# Fitting a helical minibinder to aldoketomutase

The starting design is a 94-residue minibinder that lays its first helix across the target, aldoketomutase, with support from its second and third helices.

Target sequence: MADGNGGMRIRHTMIRVSDLRRSIEFYTQLLGMDLMRTRENEARGERVAYVGYGNEYSNHALELVEMMVPPDEYVHGNTYGHVALLVPSVEEMSAELKKAGVEFVLEPHSPRPDNPNLIAFIRDPDGYEVELTERG

Starting binder: MRRLLALAMWLFRRAANKVVSKAIEEYRARGGAKSEEERRRFLEELFRELDRVIDEKLEEARERFPDGEVTDEDVEEAKRALRRNAEEVLRSLR

This is the structural model for those sequences.
Amino acid sequence: MADGNGGMRIRHTMIRVSDLRRSIEFYTQLLGMDLMRTRENEARGERVAYVGYGNEYSNHALELVEMMVPPDEYVHGNTYGHVALLVPSVEEMSAELKKAGVEFVLEPHSPRPDNPNLIAFIRDPDGYEVELTERG
Amino acid sequence: MRRLLALAMWLFRRAANKVVSKAIEEYRARGGAKSEEERRRFLEELFRELDRVIDEKLEEARERFPDGEVTDEDVEEAKRALRRNAEEVLRSLR
Repeated sequence: MADGNGGMRIRHTMIRVSDLRRSIEFYTQLLGMDLMRTRENEARGERVAYVGYGNEYSNHALELVEMMVPPDEYVHGNTYGHVALLVPSVEEMSAELKKAGVEFVLEPHSPRPDNPNLIAFIRDPDGYEVELTERG
Repeated sequence: MRRLLALAMWLFRRAANKVVSKAIEEYRARGGAKSEEERRRFLEELFRELDRVIDEKLEEARERFPDGEVTDEDVEEAKRALRRNAEEVLRSLR
């Protein structure tokens, strides 16, 4: 195999969201992802959207799942971390996201003294952390 | 400067996604399309709006990133890609 992975890849990561429309708007209108497709699974009581950069046949998707009958509360716990997005400019995108009222967990900064690339951490509408990072 | 092109593309995608989101709401509110002709007309209007919004955002991108190298060919490729995505999304709504 030319790249050693035999065509295997992480296809999608699923997170549950309390309001699918709101989450789609966040990831597509603020973070610039494509809405790849939507579906409903009546047997499991789920409304689903797939978002990501590019088409889902060759790119990783974030699978957003809204329960049709929501639980009393969603418990995020302390074990899931975040997804990281490679972006063209953490500084420029963070300025725009701040104007839109997005919560920052960590403001743009260099993770190491000799690294010119910035990172930042934001929260999505349900409190999931998203890392913005630049190409090194 | 590939970074500045990527920033311009990000602006285009954000603007296009707002247009597509509004179009999805309108499509669902009418109960979808009653014929292939109606669906085609809906798509044609969506494509015109996407092109218009991208042209508007191109002016903004050139003001914000004056040293950027966004060519006319880059813009046309972006328009084609965004139209394809919008059509795929609408088709998935069934």

Early in the first helix, binder Leu7 and Trp10 lie against the target helix carrying Glu92, Met93 and Glu96. In the middle, binder Arg13, Arg14 and Asn17 meet the target stretch from Thr28 to Asp34. Farther along, binder Glu25 pairs with target Arg21.

All structures and binding effects described here are predicted by computation, and none has been measured. Each round edits the working design, the best so far, and its edits are kept only if the variant ranks higher.

## The first helix and the third-helix flank

Binder Ala6 rests on target Pro88, and binder Ser92 on target Arg37. Binder Arg14 hydrogen-bonds to the backbone of target Gln29, touches Leu30 and pairs with Glu96. What happens on changing alanine 6 to glutamine, arginine 14 to valine and serine 92 to histidine?

The predicted effect is negative, and the binder cannot be placed reliably. Valine cannot make arginine's polar contacts, a plausible cause, though any of the three edits may contribute.

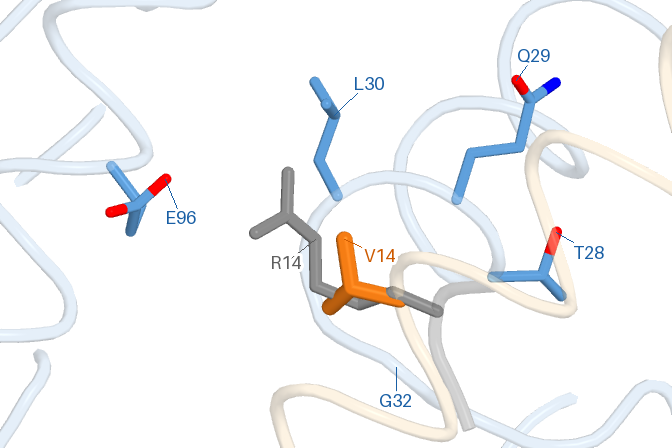
Arginine 14 to valine, with the old side chain gray, the new one orange, and target residues including Gln29, Leu30 and Glu96 blue. The close-ups each come from a single predicted structure, whose polar contacts are dashed; only those that persist from model to model count as bonds in the text.

On the third helix, binder Val89 leans on target Leu35. What does valine 89 to phenylalanine do?

The variant ranks lower. The ring reaches target Ile24 as well as Leu35, but target Arg21 loses its salt bridge to binder Glu25 and ends up near the like-charged binder Arg28. The added bulk may shift the binder enough to spoil that pairing.

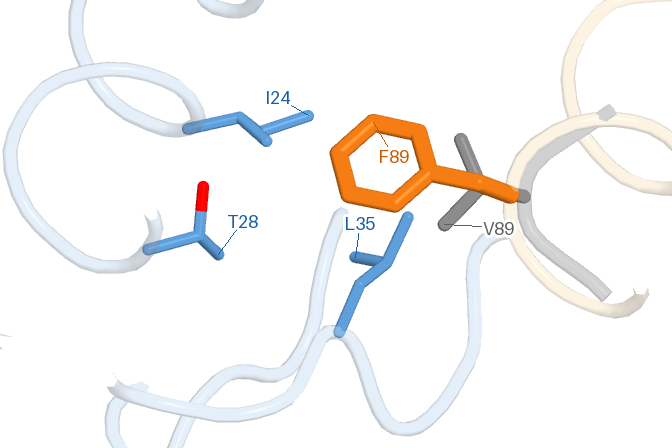
Valine 89 to phenylalanine beside target Ile24, Thr28 and Leu35, with the old binder overlaid on the new pose.

Binder Arg13 touches target Gly32 and pairs with Asp34, while binder Arg14 and Ser21 both hydrogen-bond to target Gln29. How about arginine 13 to valine, arginine 14 to glutamate and serine 21 to glycine?

A large predicted loss follows, with no dependable placement. Two positive charges facing target Asp34 and Glu96 are gone, one of them reversed, which probably suits this acidic surface poorly. Glycine may also loosen the helix.

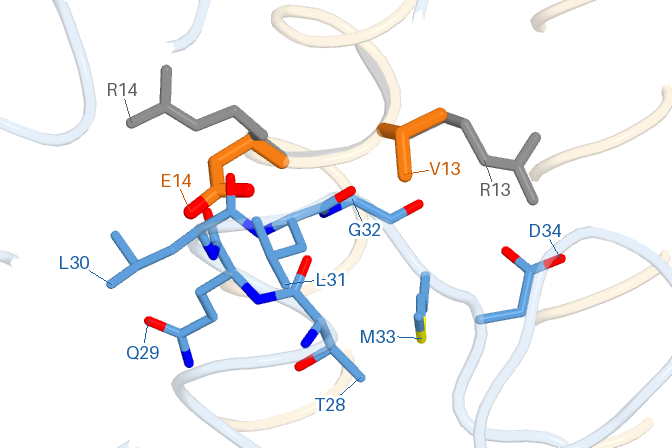
Arginine 14 to glutamate and arginine 13 to valine, overlaid on the earlier pose beside target Thr28 through Asp34.

Binder Ile24 grazes target Leu35, and binder Ser92 meets target Arg37. What comes of isoleucine 24 to asparagine with serine 92 to proline?

This round brings a predicted loss. Neither new residue keeps a lasting contact with the target, and proline may disturb the end of the third helix.

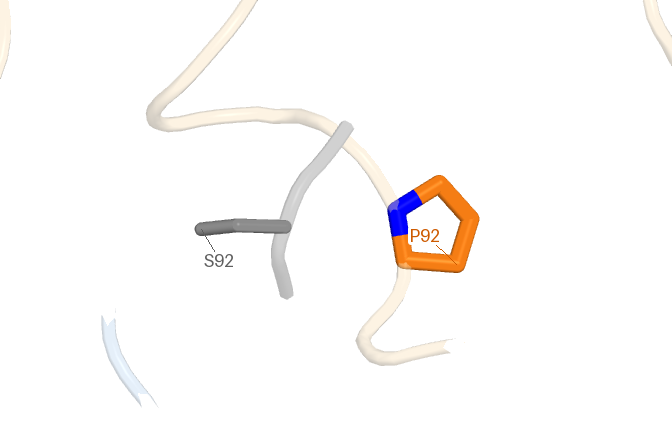
Serine 92 to proline, with the old binder overlaid on the new pose and no target residue near enough to draw.

## Around target Met93 and Glu96

Binder Leu7 lies against target Pro88, Ser89 and Glu92. Where does leucine 7 to phenylalanine rank?

It ranks higher, and Phe7 enters the working design. The ring covers target Glu92, Met93 and Glu96, while binder Trp10 now reaches target Leu97. This lone edit earns the credit, probably because a broad ring fits against methionine and the carbon stems of the glutamates.

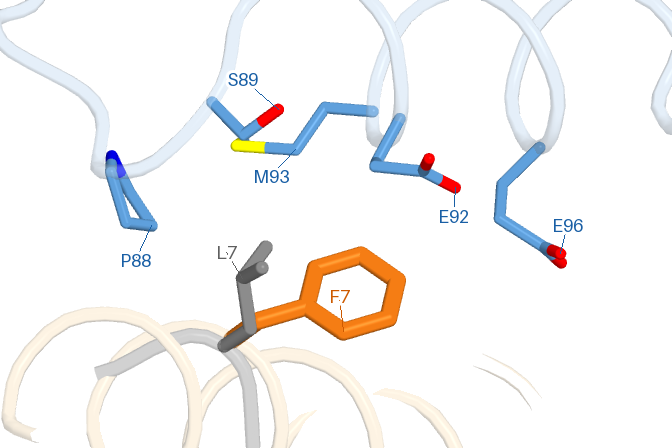
Leucine 7 to phenylalanine among target Pro88, Ser89, Glu92, Met93 and Glu96.

Binder Leu11 touches target Glu96, binder Lys18 touches target Gln29, and binder Ala86 has no regular partner on the target. What follows from leucine 11 to valine, lysine 18 to arginine and alanine 86 to leucine?

The predicted effect is strongly negative. Arg18 keeps the lysine's contact, Val11 loses the leucine's, and Leu86 adds none. Binder Glu25 also sits near the target's own Glu25. These modest changes do not fully explain so large a drop.

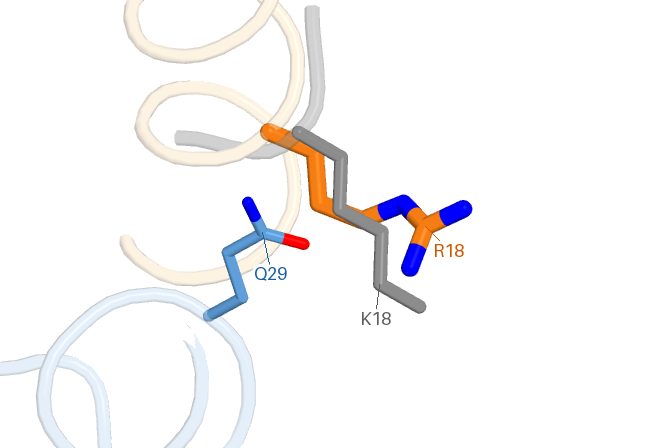
Lysine 18 to arginine beside target Gln29.

Binder Trp10 hydrogen-bonds to the backbone of target Leu31 and contacts Met93, Glu96 and Leu97. Binder Glu25 pairs with target Arg21, and binder Asn85 brushes target Asp34. What about tryptophan 10 to tyrosine, glutamate 25 to aspartate and asparagine 85 to lysine?

The result is a predicted gain, and all three edits carry forward. Tyr10 hydrogen-bonds to the backbone of target Leu30 while resting on Leu31, Met93 and Glu96. Asp25 keeps the pairing, and Lys85 forms a salt bridge with target Asp34. That bridge may explain the gain, though it is not isolated. Meanwhile, binder Phe7 leaves target Met93, and binder Arg14 gives up bonds to target Leu30 and Glu96.

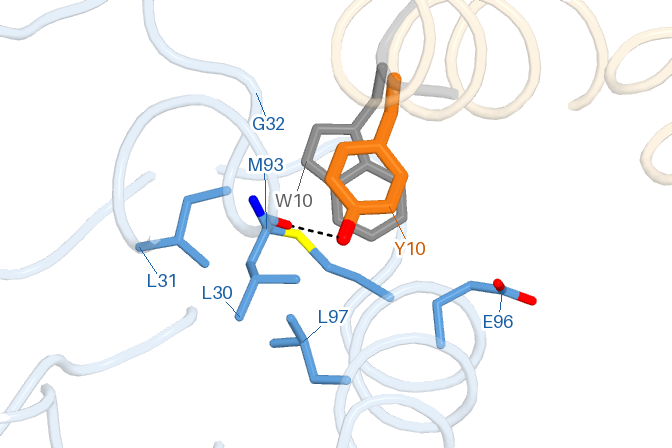
Tryptophan 10 to tyrosine among target Leu30, Leu31, Met93, Glu96 and Leu97.

## The target backbone near Thr28 and Gln29

Binder Arg14 bonds to the backbone of target Gln29, and binder Asn17 to the backbone of target Thr28 and Met33. How does the design respond to arginine 14 to histidine and asparagine 17 to valine?

It ranks far lower, and its position on the target becomes uncertain. Histidine has less reach than arginine and valine's side chain cannot hydrogen-bond, so both backbone attachments are probably compromised.

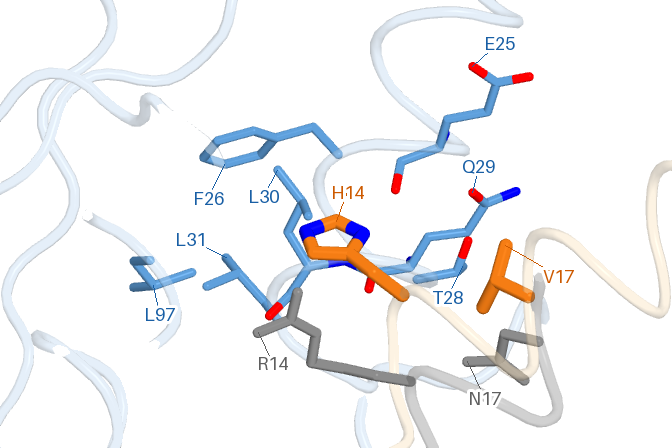
Arginine 14 to histidine and asparagine 17 to valine, overlaid on the earlier pose near target Thr28, Gln29 and Leu30.

Binder Asn17 and Lys18 both lie on target Gln29, which binder Ser21 now only skims. What is the effect of asparagine 17 to histidine, lysine 18 to phenylalanine and serine 21 to glycine?

The predicted loss is large. His17 keeps the backbone bond to target Met33 but not the one to Thr28. Phe18 and Gly21 make no lasting contact, and binder Asp25 loses target Arg21. Histidine may be unable to copy asparagine's two-point attachment, although the other edits could matter as much.

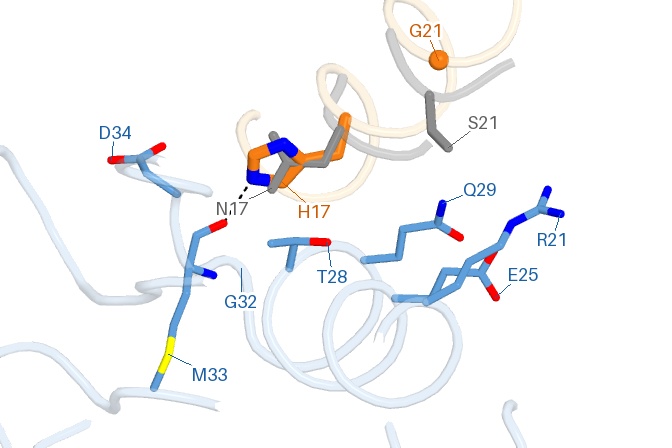
Asparagine 17 to histidine and serine 21 to glycine near target Arg21, Thr28, Gln29 and Met33.

## The acidic patches at target Glu92 and Asp34

Binder Arg64 pairs with target Glu92 and Glu96, close to the like-charged Lys99, while binder Ser21 skims target Arg21, Glu25 and Gln29. Which way do serine 21 to aspartate and arginine 64 to alanine move the design?

It ranks lower. Asp21 hydrogen-bonds to target Gln29, but Ala64 merely touches target Glu92, and binder Phe7 slips off target Glu96. The lost salt bridges likely outweigh the new bond.

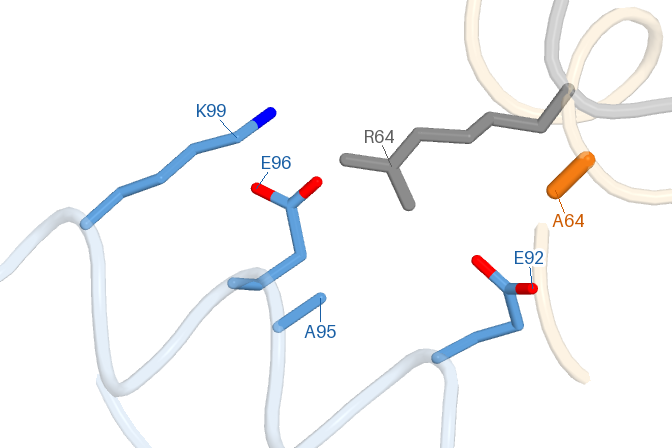
Arginine 64 to alanine facing target Glu92, Ala95, Glu96 and Lys99.

Binder Tyr10 bonds to the backbone of target Leu30, and binder Arg64 and Phe65 both meet target Glu92. What results from tyrosine 10 to phenylalanine, arginine 64 to aspartate and phenylalanine 65 to arginine?

Together they have a strongly negative predicted effect. Phe10 still touches target Leu31 and Met93 but has no hydroxyl for the backbone bond. Asp64 disengages, and Arg65 pairs with target Glu92. That pairing apparently cannot offset the missing bond and an acid placed near an acidic patch.

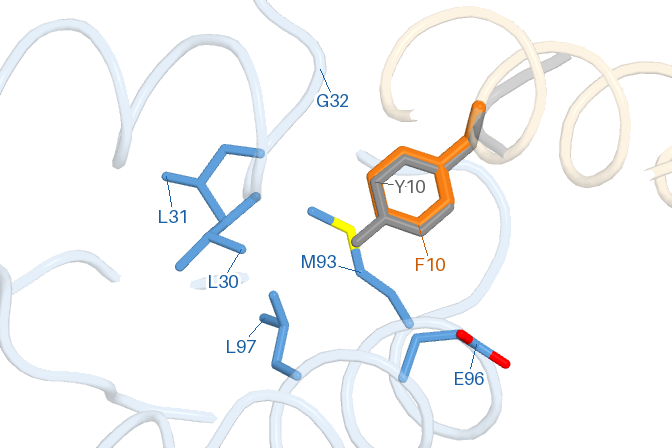
Tyrosine 10 to phenylalanine among target Leu30, Leu31, Met93 and Glu96.

Binder Ala6 touches target Pro88, binder Arg13 holds target Gly32 and Asp34, and binder Asn17 links target Thr28 and Met33. How do alanine 6 to histidine, arginine 13 to glutamine and asparagine 17 to aspartate fare?

They bring a large predicted loss and no trustworthy pose. Glutamine lacks the charge for target Asp34, and aspartate, though shaped like asparagine, cannot donate a hydrogen bond to a backbone carbonyl. Either could be responsible.

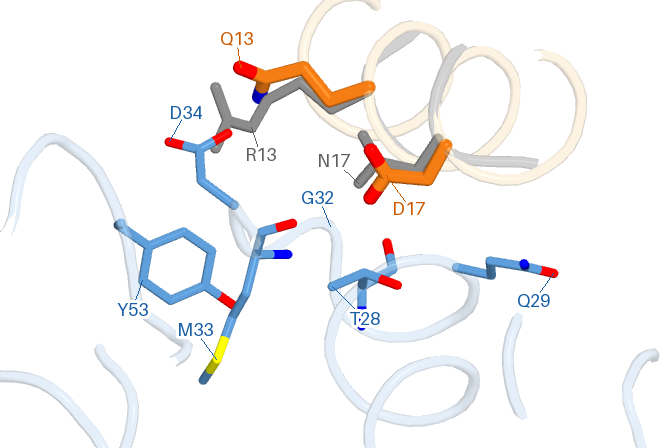
Arginine 13 to glutamine and asparagine 17 to aspartate, overlaid on the earlier pose near target Thr28, Gly32, Met33 and Asp34.

## Along the first helix and its edges

Binder Arg3 has no steady partner on the target at this stage, and binder Ser21 sits lightly by target Arg21, Glu25 and Gln29. What do arginine 3 to lysine and serine 21 to lysine do?

The predicted effect is negative. Lys3 stays unengaged. Lys21 pairs with target Glu25 but also approaches target Arg21, which loses its bridge to binder Asp25. Repulsion between the positive charges is a likely cause.

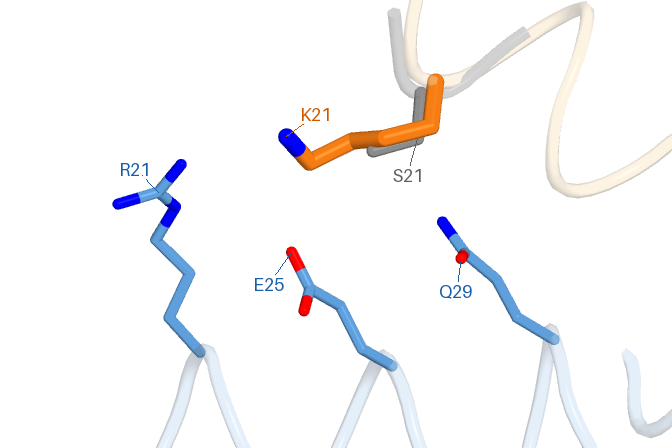
Serine 21 to lysine near target Arg21, Glu25 and Gln29.

Binder Asp25 pairs with target Arg21, and binder Lys85 with target Asp34. What happens with aspartate 25 to isoleucine and lysine 85 to alanine?

The variant ranks far lower and has no convincing placement. Neither replacement can form a salt bridge, suggesting that at least one of these pairs helps position the binder.

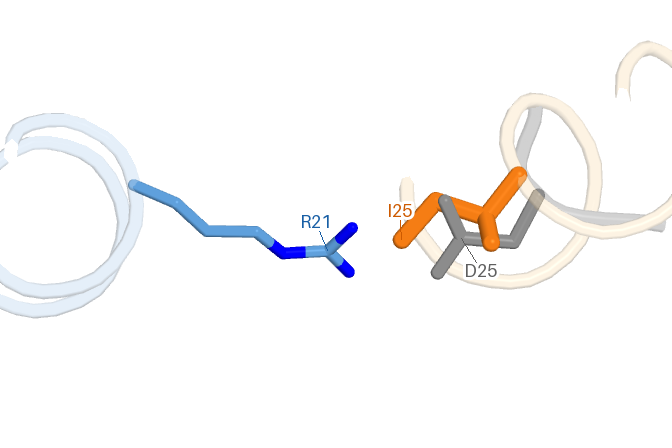
Aspartate 25 to isoleucine, overlaid on the earlier pose beside target Arg21.

Binder Phe7 rests on target Glu92 and Glu96, while binder Asn17 bonds to target Thr28 and Met33. Where do phenylalanine 7 to methionine and asparagine 17 to leucine lead?

They lead to a large predicted loss, with the pose unresolved. Leucine is close to asparagine in size but lacks its amide, which again suggests that the backbone bonds matter. Removing the ring may add to the cost.

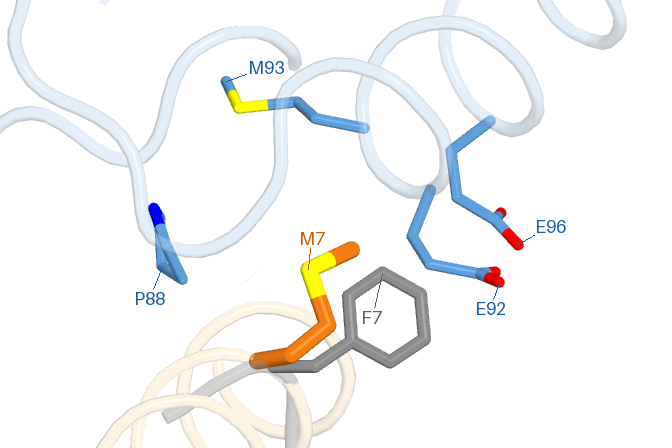
Phenylalanine 7 to methionine near target Pro88, Glu92, Met93 and Glu96.

Binder Ala16 makes no lasting target contact, and binder Ser21 hardly reaches target Arg21, Glu25 and Gln29. What comes of alanine 16 to lysine with serine 21 to leucine?

The predicted effect is positive, and both join the working design. Lys16 pairs with target Asp34, Leu21 settles against target Ile24, Glu25 and Gln29, and binder Val89 regains target Leu35. Leucine seems to fill this space without bringing a charge near target Arg21, but its share cannot be separated from the lysine's.

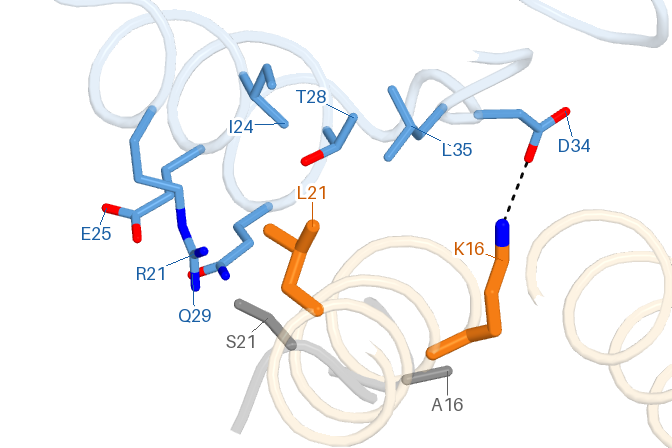
Serine 21 to leucine and alanine 16 to lysine near target Ile24, Glu25, Gln29 and Asp34.

Binder Ile24 and Arg28 graze target Leu35 and Thr38 respectively, and binder Phe65 rests on target Glu92. How about isoleucine 24 to alanine, arginine 28 to leucine and phenylalanine 65 to tyrosine?

This variant ranks lower. Tyr65 adds a hydrogen bond to target Glu92, and binder Arg14 and Arg64 pair with target Glu96. However, Ala24 and Leu28 fall out of contact, and binder Leu21 leaves target Glu25. Looser packing at that end may outweigh the added polar contacts.

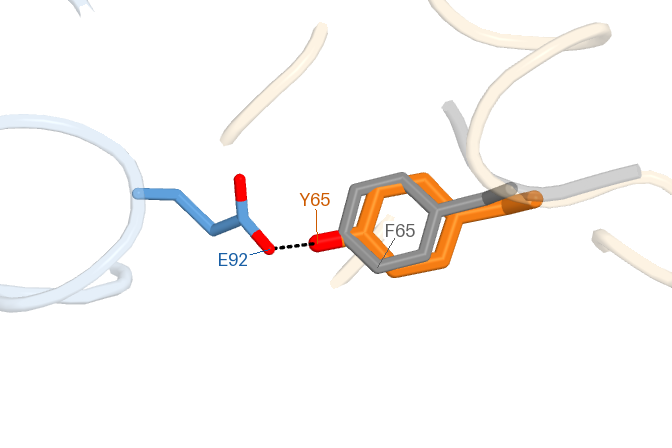
Phenylalanine 65 to tyrosine beside target Glu92.

## The whole interface

The best design overall is the one that gains Lys16 and Leu21 on top of Phe7, Tyr10, Asp25 and Lys85. It ranks far higher than the start, and its interface is predicted with confidence.

Final binder: MRRLLAFAMYLFRRAKNKVVLKAIDEYRARGGAKSEEERRRFLEELFRELDRVIDEKLEEARERFPDGEVTDEDVEEAKRALRRKAEEVLRSLR

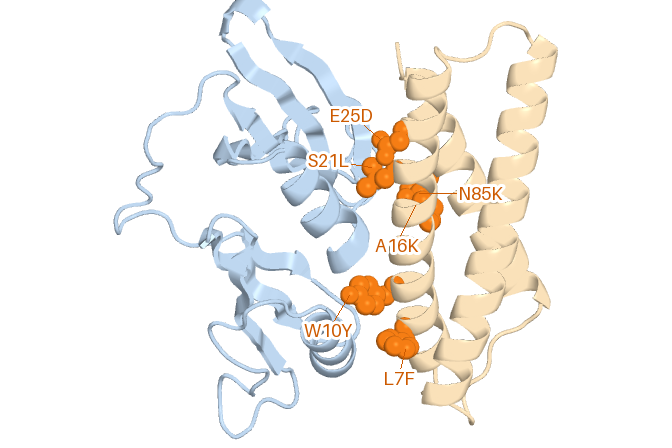
The final complex, with the target pale blue, the binder pale orange and side chains that differ from the start as orange spheres.

What, then, does this target want? The predictions favor side chains that hydrogen-bond to its backbone from Thr28 to Met33: binder Tyr10, Arg13, Arg14 and Asn17. Every variant replacing one of the last three ranks lower, though always alongside other edits.

Around that center, they favor an aromatic ring at binder position 7, the only gain traced to a single edit, and leucine at 21. They also favor matched charges: positive binder residues at 13, 16 and 85 around target Asp34, binder Arg64 by target Glu92, and an acid at binder position 25 opposite target Arg21.

The predictions disfavor giving up the backbone bonds, putting glycine or a charge at binder position 21, adding bulk at 89, and bringing positive charge near target Arg21.